A minibinder for a CopY family transcriptional regulator

The starting design is an 88-residue, three-helix minibinder against a CopY family transcriptional regulator from Acidobacteriota.

Target: MIRFLKNSIARPSQVAPQLTLGRLEFDLMQILWSRGESNVRDVVQQLKRPLAYTTVMTTLDRLHKKGLLNRRMPDRAFLYSARLSSQEWGRQRAENMLVAFLAGSHPSRELLLSSFLDAVGEHDAVLLDELEKKIRRKRRELLRRGRS

Starting design: DERRRRRRERREAIRDLFLIFALIALIFPRSGRRRRDRRRRRRFRALLEALARKAARLAEEDPDDPEVEELFFPFFQVFYSLFSSDYQ

The predicted pose of the binder on its target:
């Protein structure tokens, strides 16, 4: 949250992507993550349900406007590719949700955190040491930005 | 009423499971060539999968609640995205 709030709104091509995905949007992202760069017709052919070409085209254009796709036109048709890998998108989406949780007031925050640490300890005690290191690093980053 | 209270409690449980899921997903490395790293990733995948199954069972208790679907869907999207290479 703090890092996100301190960033100014930049030009659209330099703004952080909008990470939320509806059902069709996610289906299209999965096709692009699997096949790589594709035109609209290729994506329509890969869908397992019959959708109009224009519906897929509009949705791909929306994903591009969200900052999730690159688009180029080397010839007479647009080619779309995912800007983030599947794993990069997933990690950023999870961080996005965690930041929203940390910014809000959550009545059971201590209980939730305690349950998380218990689960980690039960599955990988060495990981607790790694977690401590990551927390310390993050706290140093936040202090350098003048807020804690 | 009782129905409204049960829905609220279910939504909170799913949200808590997803927050735990997100914490685990963010702090664990996804790649590594060492045997220890591969074993750890397998254990974490199993834990994340168990959390996803628990969230799915809660969602199935009231499939008509649109707010449960809104909470649950990003959960599965993140899970699939992180482990999509396991389905290749």

Binder helix 1 lies along the target's hydrophobic Leu98, Phe101, Leu112 and Phe116. Helix 2 forms salt bridges with target Asp124 and Glu130, while helix 3 covers target Phe26 and Trp89. All structures and binding changes here are computational predictions, not observations.

Each mutant is compared with the template, the best design so far, and its mutations are kept only if it does better. Mutated residues are the binder's; the partners they contact are the target's.

1. Problem: In helix 3, Tyr80 touches target Phe26, while Ser81 meets Trp89 and hydrogen-bonds through its backbone to Ser86. Is predicted binding better after p.Tyr80Trp/p.Ser81Ala, or not? Solution: Better, yes, and this becomes the template. Trp80 also reaches Gln30 and Trp33, plausibly burying more aromatic surface, and Ala81 keeps the backbone bond.

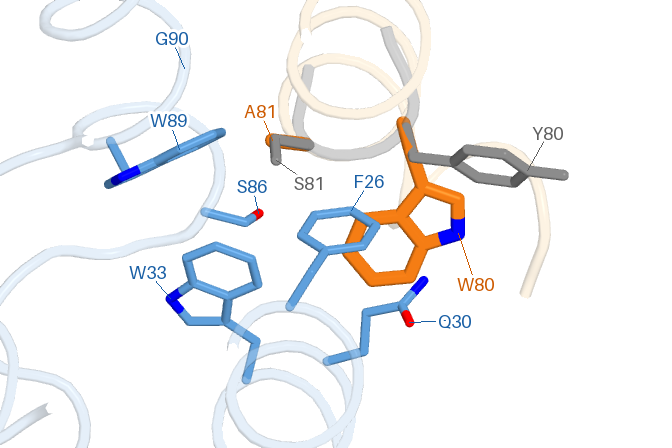
Mutations p.Tyr80Trp/p.Ser81Ala by target Phe26, Trp33 and Trp89, with old side chains gray, new ones orange and target residues blue. Throughout, dashed lines are the polar contacts of just the one model drawn; the text counts only contacts that most of the models share.

2. Problem: Arg43 pairs with target Asp124, Phe73 touches Arg23, and Trp80 covers Phe26, Gln30 and Trp33. Is p.Arg43His/p.Phe73Trp/p.Trp80Ser expected to increase affinity? Solution: No; a decrease is expected. Trp73 adds contacts with Ile9 and Leu21, but His43 loses the salt bridge and Ser80 keeps only Phe26. Those losses probably outweigh the gain.

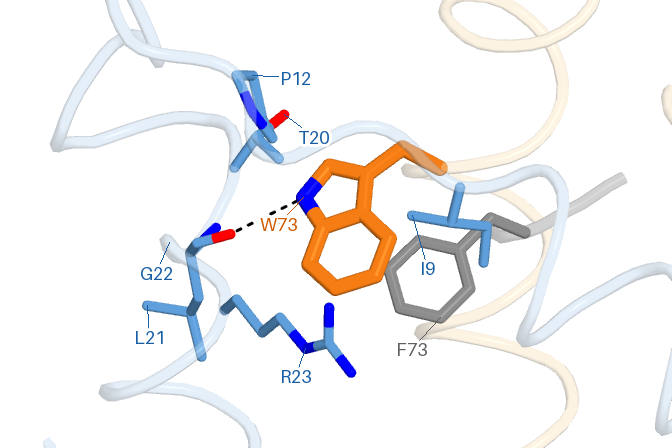
Mutation p.Phe73Trp near target Ile9, Leu21 and Arg23.

3. Problem: Arg35 has no lasting partner, and Pro74 grazes target Arg93 and Met97. Does p.Arg35Gly/p.Pro74Glu improve predicted affinity? Solution: No, it holds steady. Glu74 forms a salt bridge with Arg93, perhaps offset by binder Phe28 losing its backbone bond to target Arg91.

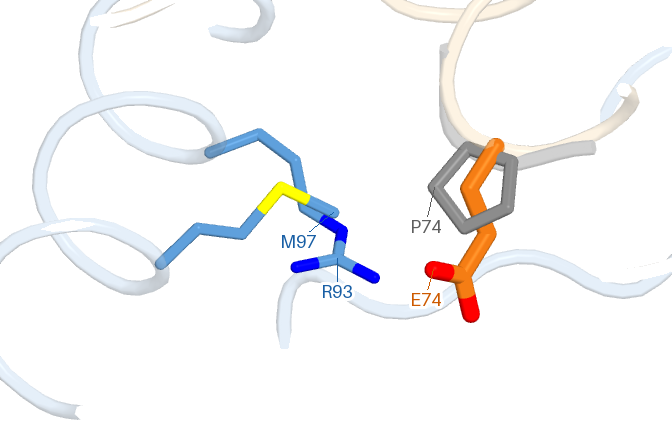
Mutation p.Pro74Glu beside target Arg93 and Met97.

4. Problem: Ala25 brushes target Arg91, and Phe73 rests against Arg23. Will p.Ala25Trp/p.Phe73Met let the modelled binder engage more strongly? Solution: No, far less strongly. The binder cannot be placed reliably, so new contacts are unknown. Tryptophan may overfill position 25, though neither mutation is tested alone.

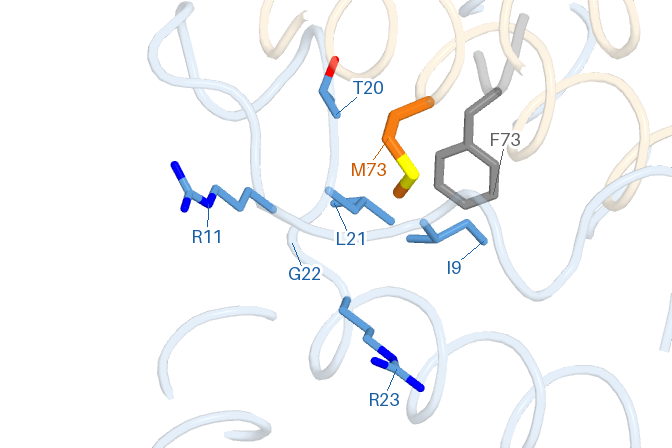
Mutation p.Phe73Met near target Gly22 and Arg23.

5. Problem: Leu23 contacts target Leu98 and Phe116, and the backbone of loop residue Phe28 bonds to Arg91. Is the binder improved by p.Leu23Ile/p.Phe28His? Solution: It appears not; predicted binding is unchanged. Ile23 keeps the same hydrophobic partners and His28 bonds to Arg91, suggesting an even exchange.

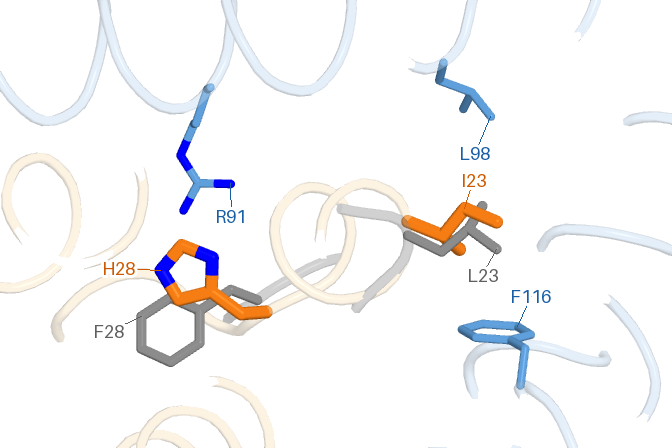
Mutations p.Leu23Ile/p.Phe28His with target Arg91, Leu98 and Phe116.

6. Problem: Leu26 sits against target Ala94, Glu95 and Leu98, Pro74 grazes Arg93 and Met97, and Ala81 adjoins Ser86 and Trp89. Is predicted binding better after p.Leu26Phe/p.Pro74Ala/p.Ala81Phe? Solution: It is far worse, with no trustworthy binding arrangement. Either new ring could crowd a close-fitting site.

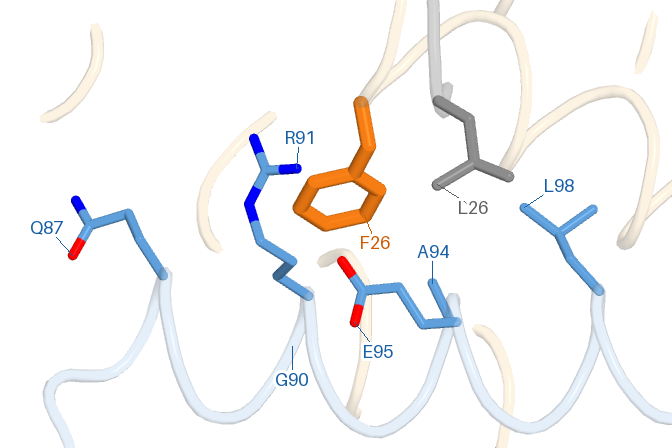
Mutation p.Leu26Phe by target Ala94, Glu95 and Leu98.

7. Problem: In helix 2, Arg40 pairs with target Glu130 and Leu47 touches His123. Is p.Arg40Gln/p.Leu47Val expected to increase affinity? Solution: No change is expected. Gln40 only skims Glu130, while Val47 meets both His123 and Leu127. The salt bridge may be worth little, or the added packing may compensate.

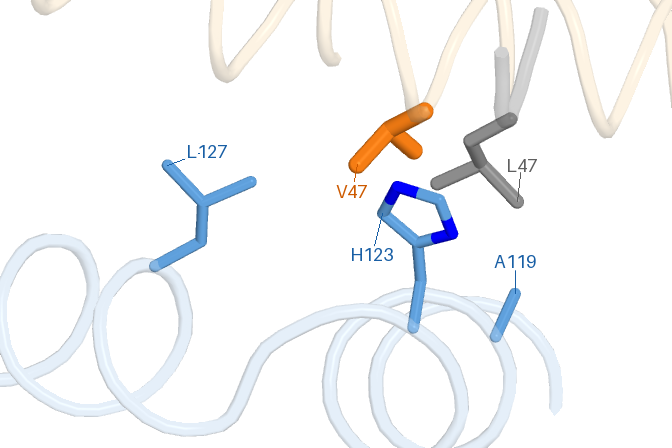
Mutation p.Leu47Val near target His123 and Leu127.

8. Problem: Ile20 touches target Leu112, Ser115 and Phe116, and Leu23 touches Leu98 and Phe116. Does p.Ile20Gln/p.Leu23Met improve predicted affinity? Solution: No, it is steady. Gln20 retains only Leu112, but flexible Met23 extends to that residue too, possibly making up the hydrophobic loss.

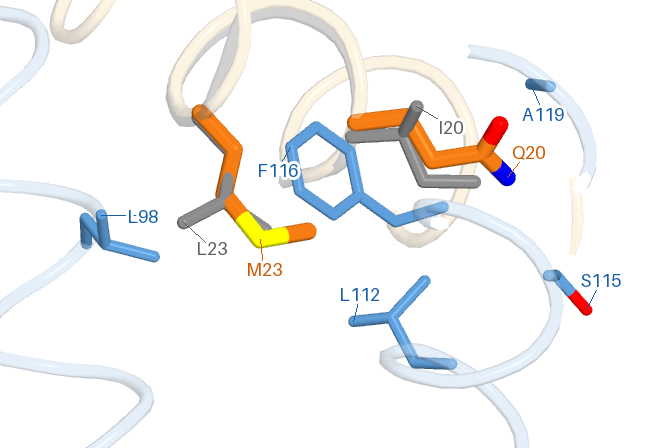
Mutations p.Ile20Gln/p.Leu23Met among target Leu98, Leu112, Ser115 and Phe116.

9. Problem: Asp16 grazes target Ser108 and Leu112, Phe18 meets Met97, and Leu47 meets His123. Will p.Asp16Ile/p.Phe18Gln/p.Leu47Thr let the modelled binder engage more strongly? Solution: Yes, more strongly, giving a new template. Ile16 brushes Leu111 and Leu112, Gln18 keeps Met97, and Thr47 loses its contact. These contacts hardly explain the gain, though removing a charge beside leucines may help.

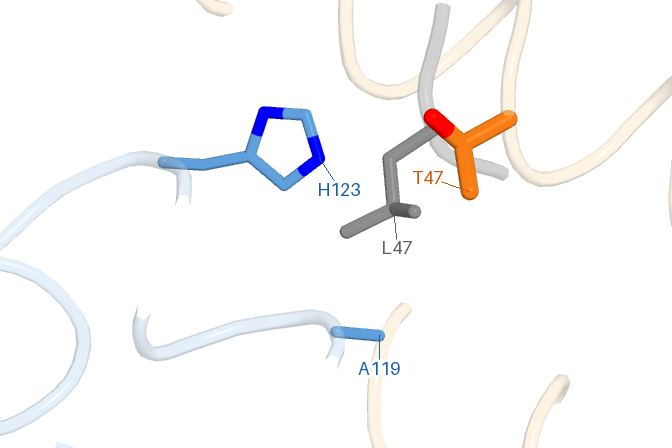
Mutation p.Leu47Thr near target Ala119 and His123.

10. Problem: Leu19 contacts target Leu98, Phe101 and Leu112, while Leu26 contacts Ala94, Glu95 and Leu98. Is the binder improved by p.Leu19Met/p.Leu26Ile? Solution: It appears not; the prediction is level. Ile26 keeps its partners, and binder Ile16 takes up the Leu112 contact that Met19 drops. Similarly sized hydrophobic residues seem acceptable here.

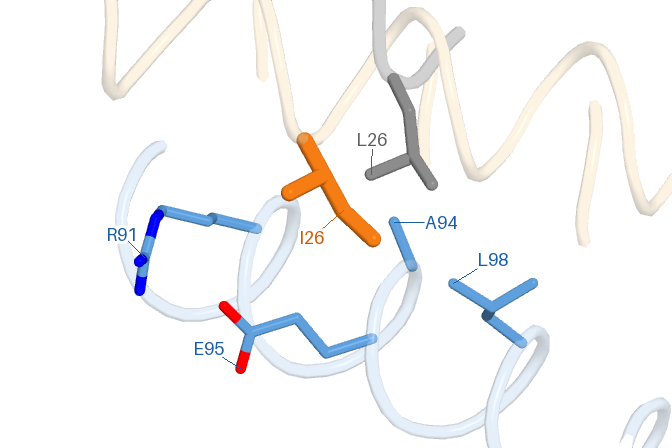
Mutation p.Leu26Ile against target Ala94, Glu95 and Leu98.

11. Problem: Phe44 touches target Leu127, Trp80 spans Phe26, Gln30 and Trp33, and Ser84 hydrogen-bonds to Ser86. Is predicted binding better after p.Phe44Leu/p.Trp80Tyr/p.Ser84Pro? Solution: Not better; unchanged. Leu44 loses Leu127, Pro84 loses the bond, and Tyr80 keeps only Phe26. Binder Ala81 picks up Trp33, which may cushion the loss of tryptophan.

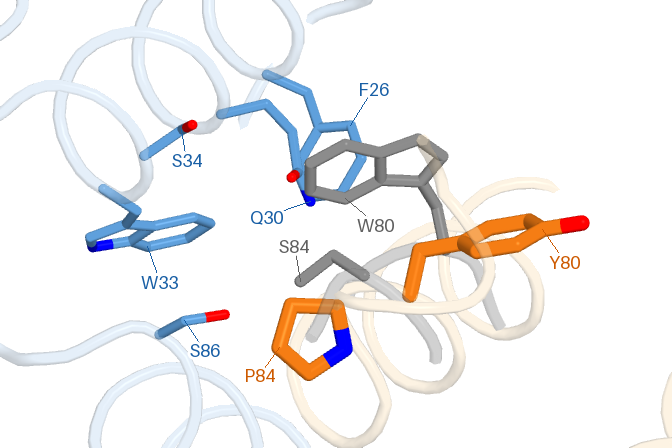
Mutations p.Trp80Tyr/p.Ser84Pro near target Phe26, Trp33 and Ser86.

12. Problem: Ile20 lies against target Ser115, while Gln77 bonds to the Leu21 backbone and touches Phe26 and Trp89. Is p.Ile20Thr/p.Gln77Ser expected to increase affinity? Solution: Yes, an increase is expected, and this becomes the template. Thr20 hydrogen-bonds to Ser115 and touches Phe116, a plausible match for its hydroxyl and methyl groups. Ser77 gives up its bond but keeps both aromatic partners. Binder Ile16 also reaches target Pro107. Neither mutation can take sole credit.

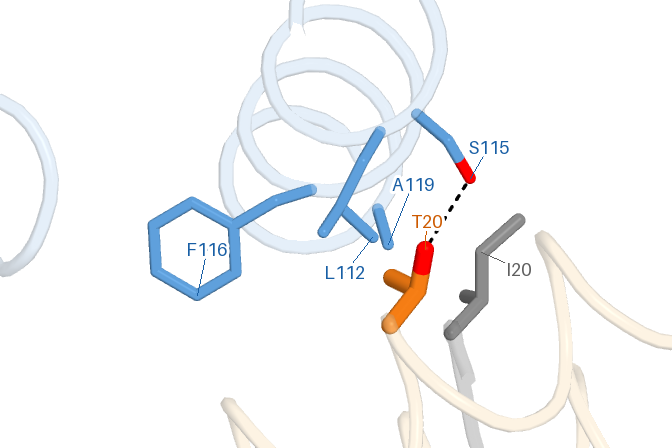
Mutation p.Ile20Thr beside target Ser115 and Phe116.

13. Problem: Leu19 contacts target Phe101 and Leu112, Glu69 pairs with Arg23, and Phe73 covers Gly22, Arg23 and Phe26. Does p.Leu19Ser/p.Glu69Asp/p.Phe73Ala improve predicted affinity? Solution: No, it is steady. Ser19 keeps its neighbours, while Asp69 and Ala73 disengage, suggesting that the Arg23 edge is dispensable. Binder Ile16 shifts from target Pro107 to Phe101, perhaps covering for the smaller serine.

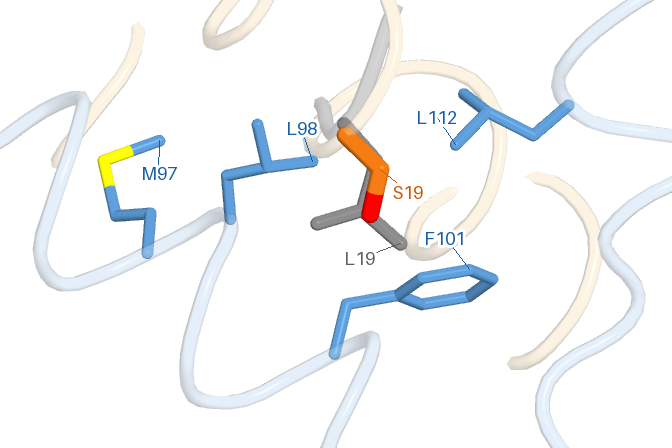
Mutation p.Leu19Ser near target Phe101 and Leu112.

14. Problem: Arg40 pairs with target Glu130, Phe44 touches Leu127, and Arg45 has no regular partner. Will p.Arg40Gln/p.Phe44Leu/p.Arg45Met let the modelled binder engage more strongly? Solution: No, less strongly. The salt bridge and Leu127 contact vanish, and Met45 adds nothing. Gln40 and Leu44 are each tolerated in earlier mutants, so their combination, Met45 or the newer template may be responsible.

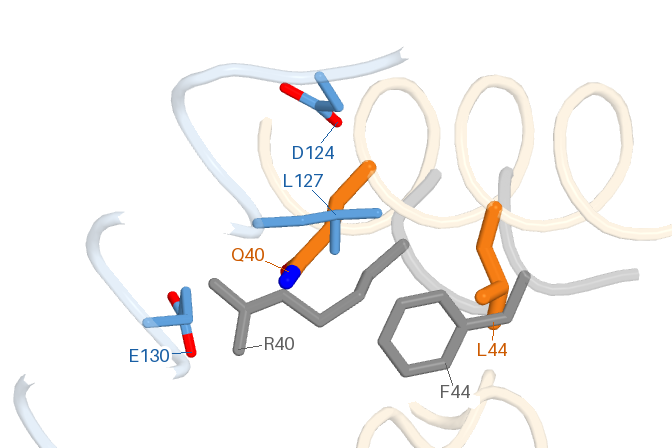
Mutations p.Arg40Gln/p.Phe44Leu near target Leu127 and Glu130.

15. Problem: Glu12 and Arg15 both touch target Pro107, and Phe44 touches Leu127. Is the binder improved by p.Glu12Val/p.Arg15Met/p.Phe44Tyr? Solution: It appears not; predicted binding worsens. Tyr44 adds His123, but Val12 only grazes Ser108 and Met15 moves to His106. Binder Ile16 also leaves Pro107, so a shifted helix 1 may be the cost.

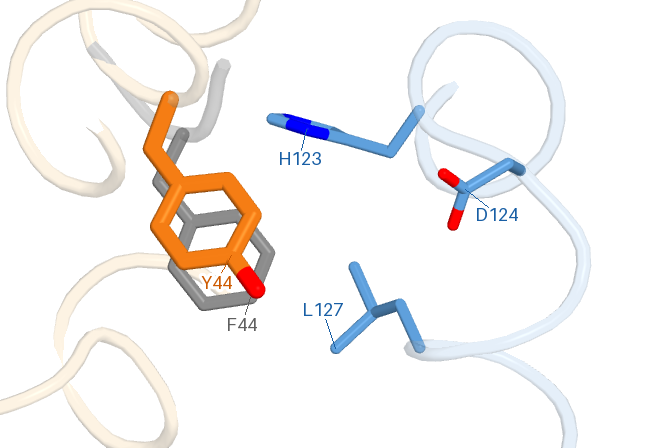
Mutation p.Phe44Tyr by target His123 and Leu127.

16. Problem: Arg40 pairs with target Glu130, Val78 meets Trp89, Gly90 and Arg93, and Ala81 makes backbone bonds to Ser86 and Gln87. Is predicted binding better after p.Arg40Tyr/p.Val78Leu/p.Ala81Tyr? Solution: It is far worse. Tyr40 loses the salt bridge, Leu78 moves toward Phe26 and Trp33, and Tyr81 loses its hold entirely. As with mutant 6, a ring at position 81 plausibly displaces helix 3.

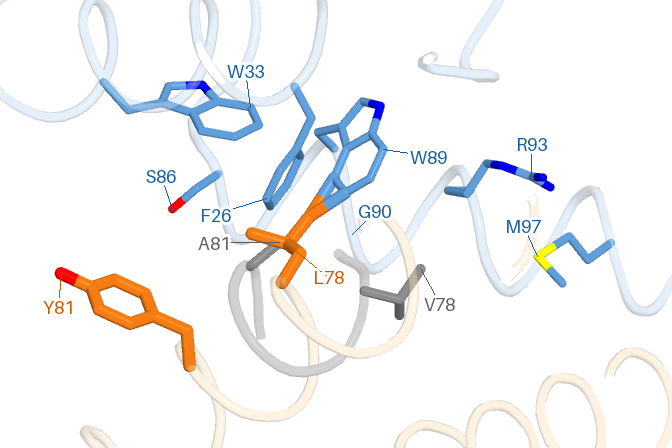
Mutations p.Val78Leu/p.Ala81Tyr near target Trp33, Ser86 and Trp89.

17. Problem: Ala22 fits against target Ala94, Met97 and Leu98, and Leu23 against Leu98 and Phe116. Is p.Ala22Ile/p.Leu23Ile expected to increase affinity? Solution: No; a decrease is expected. Ile22 loses Leu98, while Ile23 adds Leu112. Since mutant 5 tolerates Ile23, branched bulk at position 22 is the likelier cause.

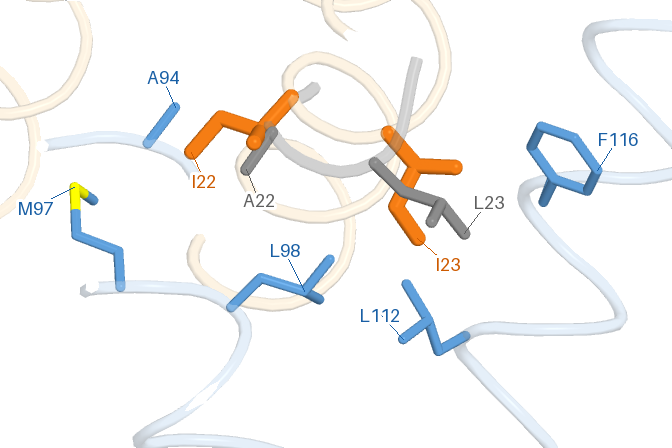
Mutations p.Ala22Ile/p.Leu23Ile among target Ala94, Met97, Leu98 and Phe116.

18. Problem: Glu12 touches target Pro107, Leu17 skims Ser115, and Arg43 pairs with Asp124. Does p.Glu12Ile/p.Leu17Phe/p.Arg43Tyr improve predicted affinity? Solution: No, it drops. Ile12 only brushes Ser108, and neither new ring finds a lasting partner. Losing the charge pair and the Pro107 contacts together probably matters.

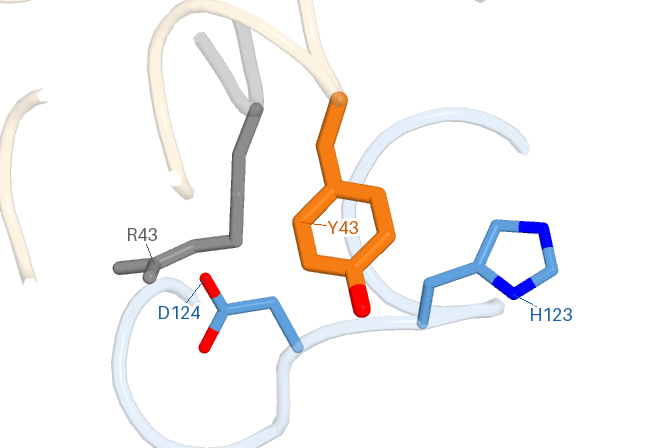
Mutation p.Arg43Tyr near target His123 and Asp124.

The best design is mutant 12, carrying p.Asp16Ile/p.Phe18Gln/p.Ile20Thr/p.Leu47Thr/p.Gln77Ser/p.Tyr80Trp/p.Ser81Ala. It is predicted to bind far better than the start, with a confidently modelled interface.

Final design: DERRRRRRERREAIRILQLTFALIALIFPRSGRRRRDRRRRRRFRATLEALARKAARLAEEDPDDPEVEELFFPFFSVFWALFSSDYQ

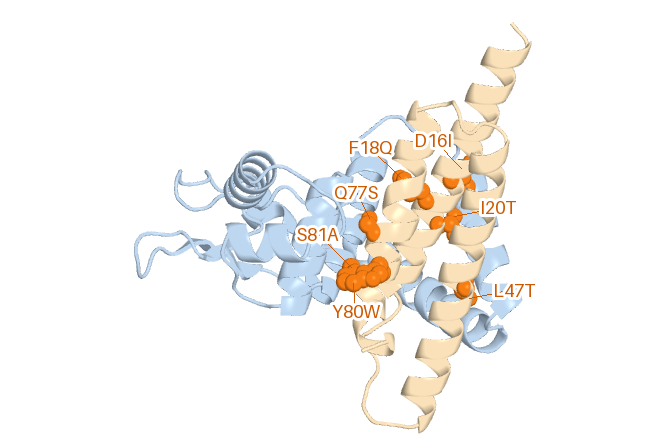
The whole final complex, with the target pale blue, the binder pale orange and side chains differing from the start as orange spheres.

The predictions favor a snug helix 1: small alanine at binder position 22, medium hydrophobic residues at 23 and 26 around target Leu98, and threonine at 20 facing target Ser115 and Phe116. The best design places binder Glu12, Arg15 and Ile16 against target Pro107. In helix 2, they favor keeping Arg43 opposite target Asp124 and not surrendering Arg40 and Phe44 together. In helix 3, they favor an aromatic residue at 80 over target Phe26, with small residues at 77 and 81 beside target Trp89.

Because mutations come in groups, the warnings are inferences: avoid bulk at binder positions 22, 25 and 81, a ring at 26, and branched hydrophobic residues at 12. An extra salt bridge alone is no assurance of better predicted binding.